The surface that this binder covered on 50S ribosomal protein L33, from Pseudomonadota, was built around the target's C-terminal strand. That strand offered backbone groups for pairing, with a loop leading into it and a helix and further loops lying close by.

The target sequence: MADKIVIMLLNLNLERPTTLGAPFFQATVAAVMDLEVEMYFAGDSAKLLIRGVAETIHPGTAHEKSVYSFMQDAHEAGCRFFACAGAMEEHGLTLDNAIPQLDGVHGGGTFIGEVIEDHVVTLTY

The starting design, a 63-residue minibinder: GKEPLPVTLNGKNIPEPDEELLEKVRKGEISPNKIHIDVDELSDEEFFKALDLQNKILAIAFS

Both the structures and the effects on binding were computed with a model, not measured.

At the start, the binder's second strand paired with target T122 and T124. Its second helix stretched from target R16, past A22 and L123, to a patch around I5. Each mutant was made from the running best and compared with it.

N33K changed a loop residue just before the binder's pairing strand, where asparagine hydrogen-bonded to the backbone of target D118 and T122. Predicted affinity rose sharply. Lysine kept the main-chain bond to T122 and exchanged D118 for the backbone of target V115, E117 and V120. Its long, charged side chain probably suited the carbonyl oxygens exposed where a target helix ends. This mutant became the running best.

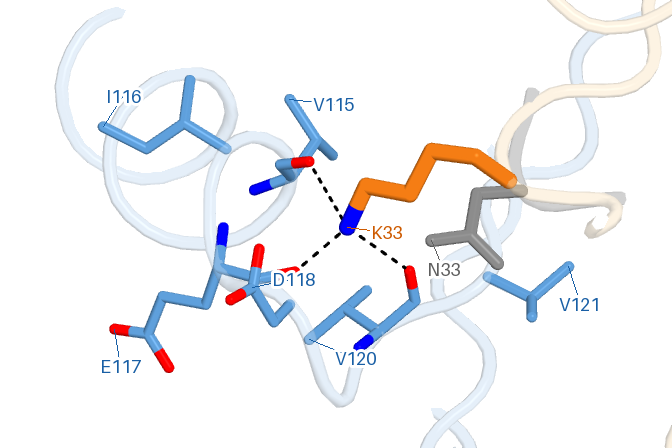
N33K, with the old side chain in gray, the new one in orange, and target residues including V115, E117, D118 and V120 in blue. Only one of the repeated predictions is pictured each time, with dashes for its possible hydrogen bonds; the description keeps to bonds found in a majority of the models.

D40N/L51F combined a loop edit, where aspartate only grazed target N11, N13 and R16, with a helix edit, where leucine rested on target A22. The modelled interaction got stronger, and both edits were carried forward. Binder N40 hydrogen-bonded to the backbone of target N11, while F51 spread across target A22, Q26 and Y125. Either the added bond or the broader aromatic packing could have been responsible.

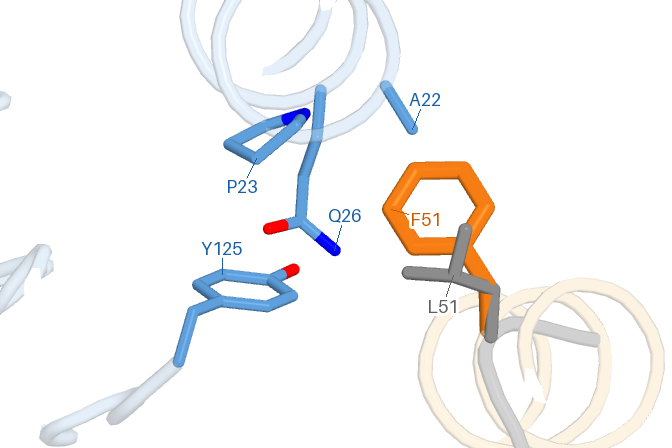
L51F beside target A22, P23, Q26 and Y125.

V39P put proline in place of a binder loop valine that leaned on target Y125. Predicted affinity hardly moved, so valine stayed. Proline retained Y125 and added contacts with target N11 and L12, plus a backbone hydrogen bond to R16. The binder's helix lost hydrogen bonds to target Q26, however, which may have offset those gains.

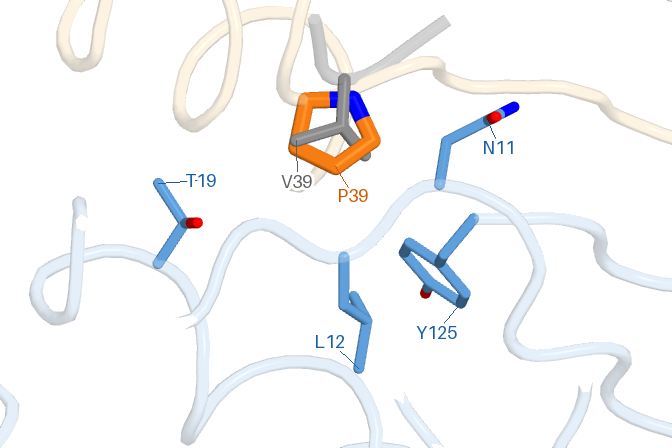
V39P with target N11, L12, T19 and Y125.

I35V shortened a binder strand residue that paired with target T122 and T124 and laid its side chain against L123. The mutant ranked lower and was dropped. Valine preserved all these contacts, so the likely cost was a looser fit against L123 with one carbon fewer.

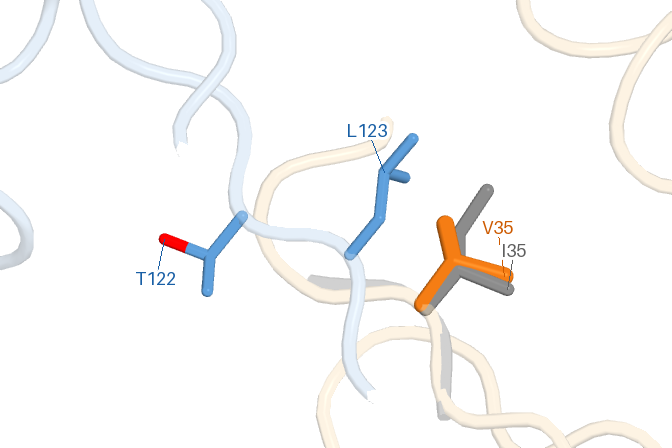
I35V next to target T122 and L123.

I37S/F48T made two hydrophobic binder residues smaller and polar. The isoleucine paired with target T124 and touched Y125, and the phenylalanine covered target T18 and T19. This mutant was expected to be a much weaker binder. Serine kept the strand contacts, but threonine had no lasting contact with the target, and binder F51 came away from target Y125. Lost hydrophobic packing was a plausible cause, though the two edits' shares could not be separated.

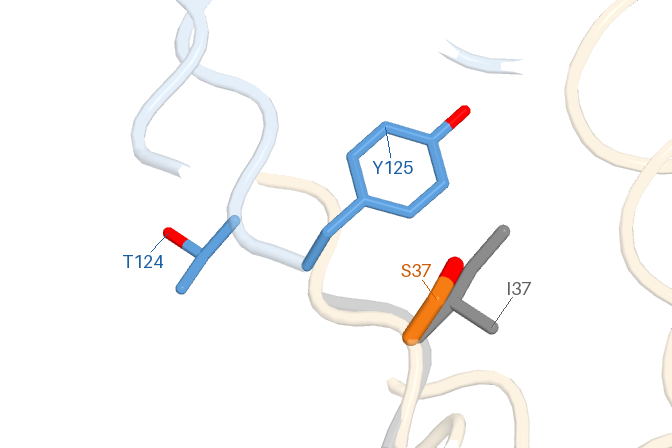
I37S with target T124 and Y125.

I37V placed valine at the same strand position, opposite target T124 and Y125. Predicted affinity fell. Both the backbone pairing and the tyrosine contact survived, although neighbouring binder H36 traded packing against target T124 for a hydrogen bond. The fuller side chain of isoleucine may have fitted the tyrosine better.

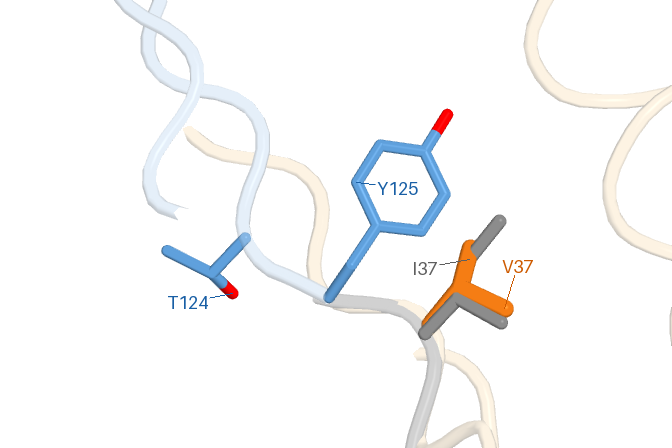
I37V with target T124 and Y125.

Q54K altered a binder helix residue that hydrogen-bonded to target Q26 and Y125 and lay against L123. The modelled interaction got much weaker. Lysine still reached Q26 and L123 but lost the bond to Y125. An amide can both donate and accept hydrogen bonds, whereas lysine's side chain only donates, and its charge may have been costly so close to a leucine.

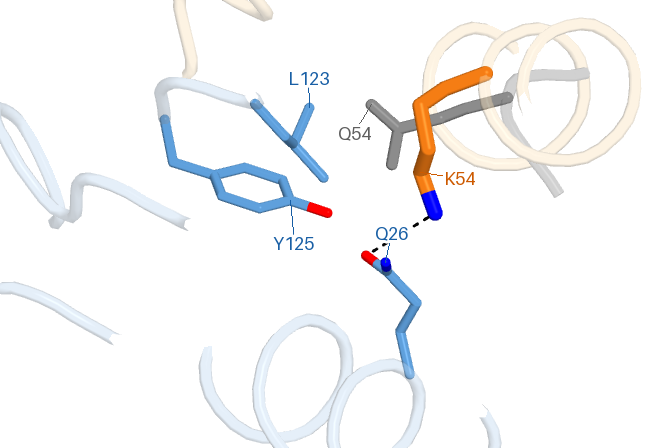
Q54K among target Q26, L123 and Y125.

K33F swapped an aromatic ring for the binder lysine that bonded to the target backbone around E117 and V120. The mutant ranked far lower. Phenylalanine settled against target V121 and kept the main-chain bond to T122, but the side-chain hydrogen bonds were gone. Nonpolar contact was apparently a poor substitute for them.

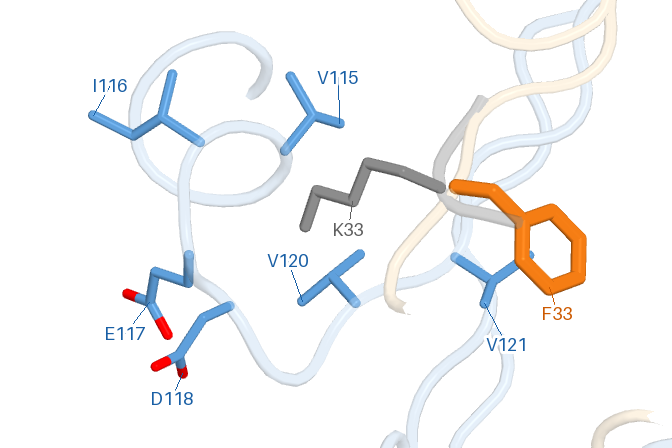
K33F near target V115, E117, V120 and V121.

E41K reversed the charge of a binder loop residue that had no persistent contact with the target. The mutant was predicted to bind more tightly and became the running best, now carrying N33K/D40N/E41K/L51F. Lysine found no steady partner either. Elsewhere, binder D44 gained contact with target T19, and binder Q54 lost its bond to target Q26. These shifts did not clearly explain the gain, but longer-range attraction to a target with a net negative charge was one possibility.

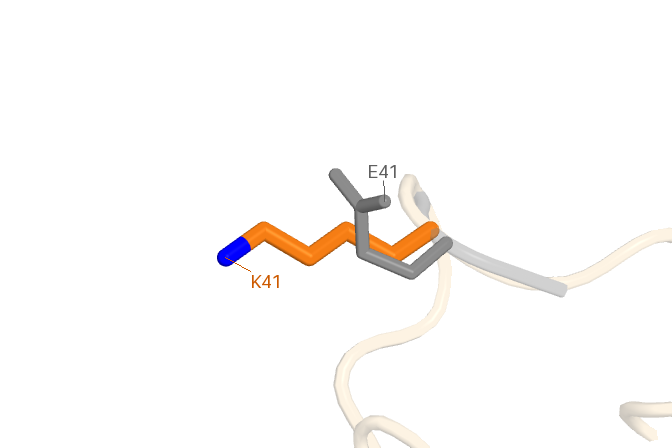
E41K, with no target residue near enough to be drawn.

L5V/K34N changed a binder loop leucine with no stable target contact and a strand lysine that only brushed target T122. The modelled interaction got weaker. The replacements were just as uninvolved, and binder D44 slipped off target T19 while hydrogen bonds appeared elsewhere. The contacts offered no clear explanation, and neither edit could be singled out.

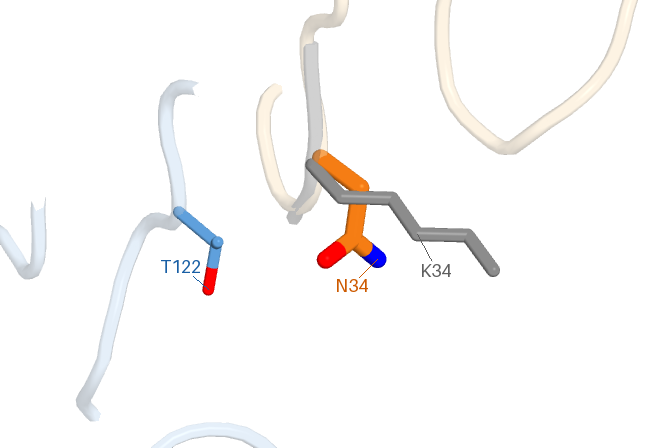
K34N beside target T122.

F62I replaced the ring near the end of the binder's second helix, which nestled among target A2, I5, L35 and V121. Predicted affinity fell steeply. Isoleucine touched only target M33 and L35, and binder K33 lost its bonds to the backbone of target V115 and V120. The smaller, branched side chain probably could not span this hydrophobic patch as the ring had.

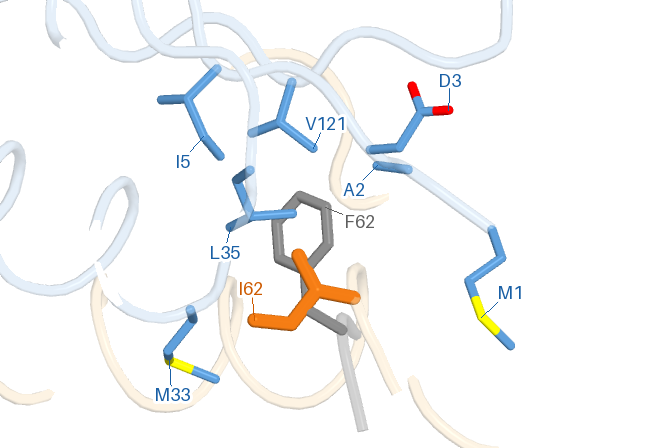
F62I among target A2, I5, M33, L35 and V121.

V39P was then made on the updated running best, where the valine still touched target Y125. The ranking was essentially unchanged, and the edit was not kept. Proline again reached target N11 and L12 and formed a backbone bond to R16, showing that extra contacts need not raise predicted affinity.

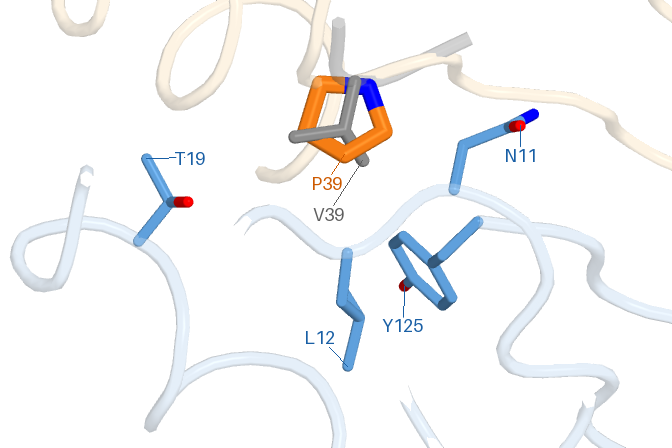
V39P near target N11, L12, T19 and Y125.

I35V/V39P changed both the strand isoleucine lying against target L123 and the loop valine on target Y125. The pair was predicted to bind far more weakly. Binder V35 kept the strand contacts, and proline added target N11 and R16, while binder K33 lost its bond to target V115. Since proline alone had made little difference, the shorter side chain at position 35 was the likelier cause.

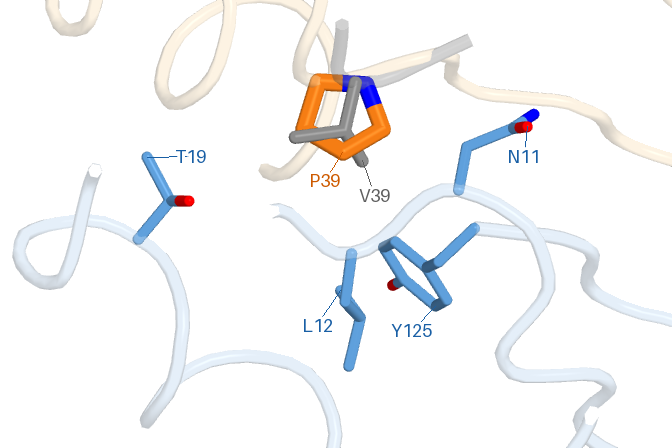
The V39P edit of the double mutant, with target N11, L12, T19 and Y125.

I35V alone was next made on the same running best, where isoleucine still paired with target T122 and T124 and rested on L123. It ranked far lower, so the penalty did not depend on proline. Valine again kept the same partners, which pointed to the closeness of the fit, though the contacts did not explain why the drop was larger than the first time.

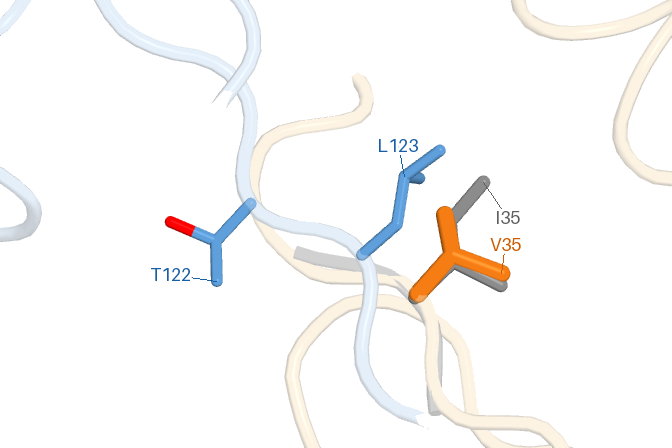
I35V against target T122 and L123.

I35L/N40E moved the branch point of the side chain on target L123 and put an acid in place of the asparagine that bonded to the backbone of target N11. The modelled interaction became much weaker. Leucine held the strand contacts, whereas glutamate lost the hydrogen bond and only skimmed target N11 and R16. The altered shape, the missing bond or the added negative charge could each have contributed.

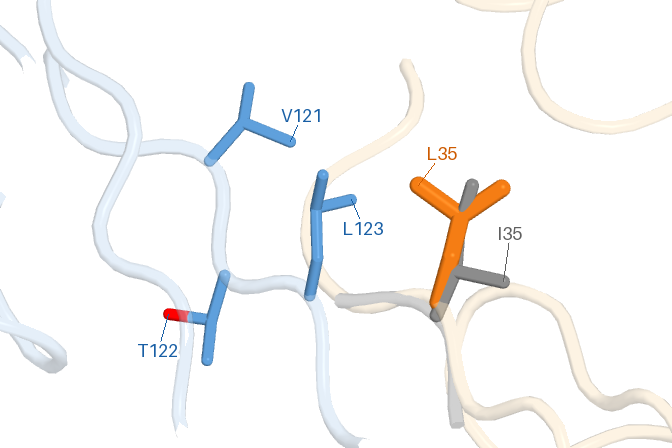
I35L with target V121, T122 and L123.

K33L put leucine where the binder lysine bonded to the backbone of target V115, E117 and V120. This mutant was expected to be a far weaker binder. Leucine lay against target D118 and V121 and kept the main-chain bond to T122, but its side chain could not donate hydrogen bonds. Neighbouring binder K34 picked up the bond to target V115, evidently without making up the loss.

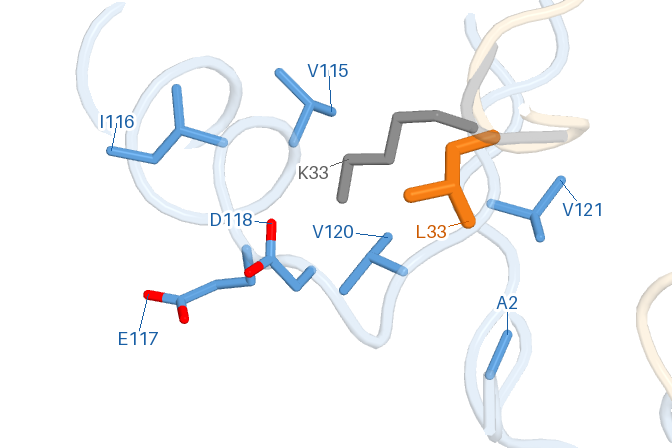
K33L near target V115, E117, D118, V120 and V121.

D44P/L58F changed two residues of the binder's second helix. The aspartate formed a salt bridge with target R16 and touched T18 and T19, and the leucine sat on target L123. Predicted affinity dropped sharply. Proline kept only T18, phenylalanine contacted target I5 instead of L123, and binder N55 lost its bond to target Q26. Losing the salt bridge and leaving L123 were both plausible costs, and neither edit was tested alone.

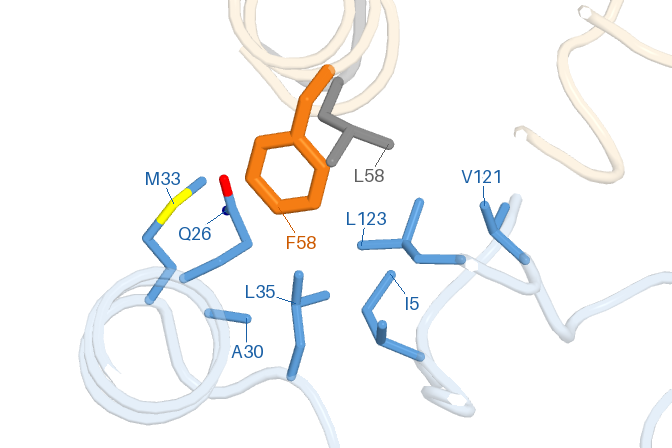
L58F among target I5, Q26, L35, V121 and L123.

The best design overall carried N33K/D40N/E41K/L51F. It was predicted to bind far more tightly than the starting design, and its interface was modelled with confidence.

The final sequence: GKEPLPVTLNGKNIPEPDEELLEKVRKGEISPKKIHIDVNKLSDEEFFKAFDLQNKILAIAFS

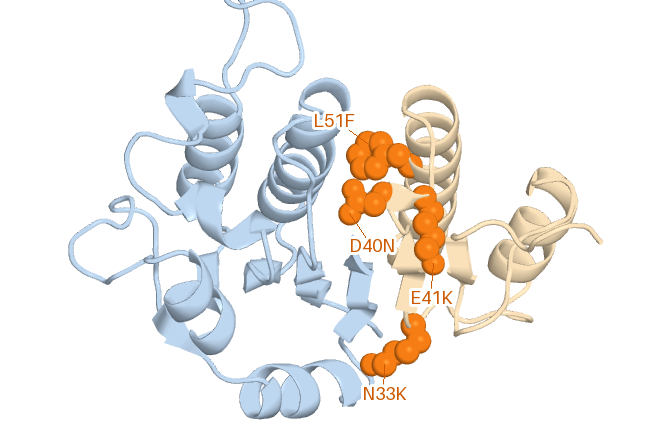
The whole final complex, with the target in pale blue, the binder in pale orange and the side chains changed by N33K/D40N/E41K/L51F as orange spheres.

Against this target, the predictions favored a binder strand paired with target T122 and T124, with isoleucines at binder positions 35 and 37 to cover target L123 and Y125. Just before that strand, they favored lysine at position 33, donating hydrogen bonds to the target backbone. Along the binder's helix, they preferred glutamine at 54, bonded to target Y125, and an aromatic ring at 62 for the patch around target I5, L35 and V121. Lysine also beat glutamate at binder position 41, despite having no steady contact. Binder N40, D44, F48, F51 and L58 belonged to the favored interface too, though each was tested only alongside another edit.

The changes to avoid, by the same predictions, were shrinking the strand isoleucines, making position 33 hydrophobic, putting lysine at 54 and trading the ring at 62 for a smaller, branched side chain.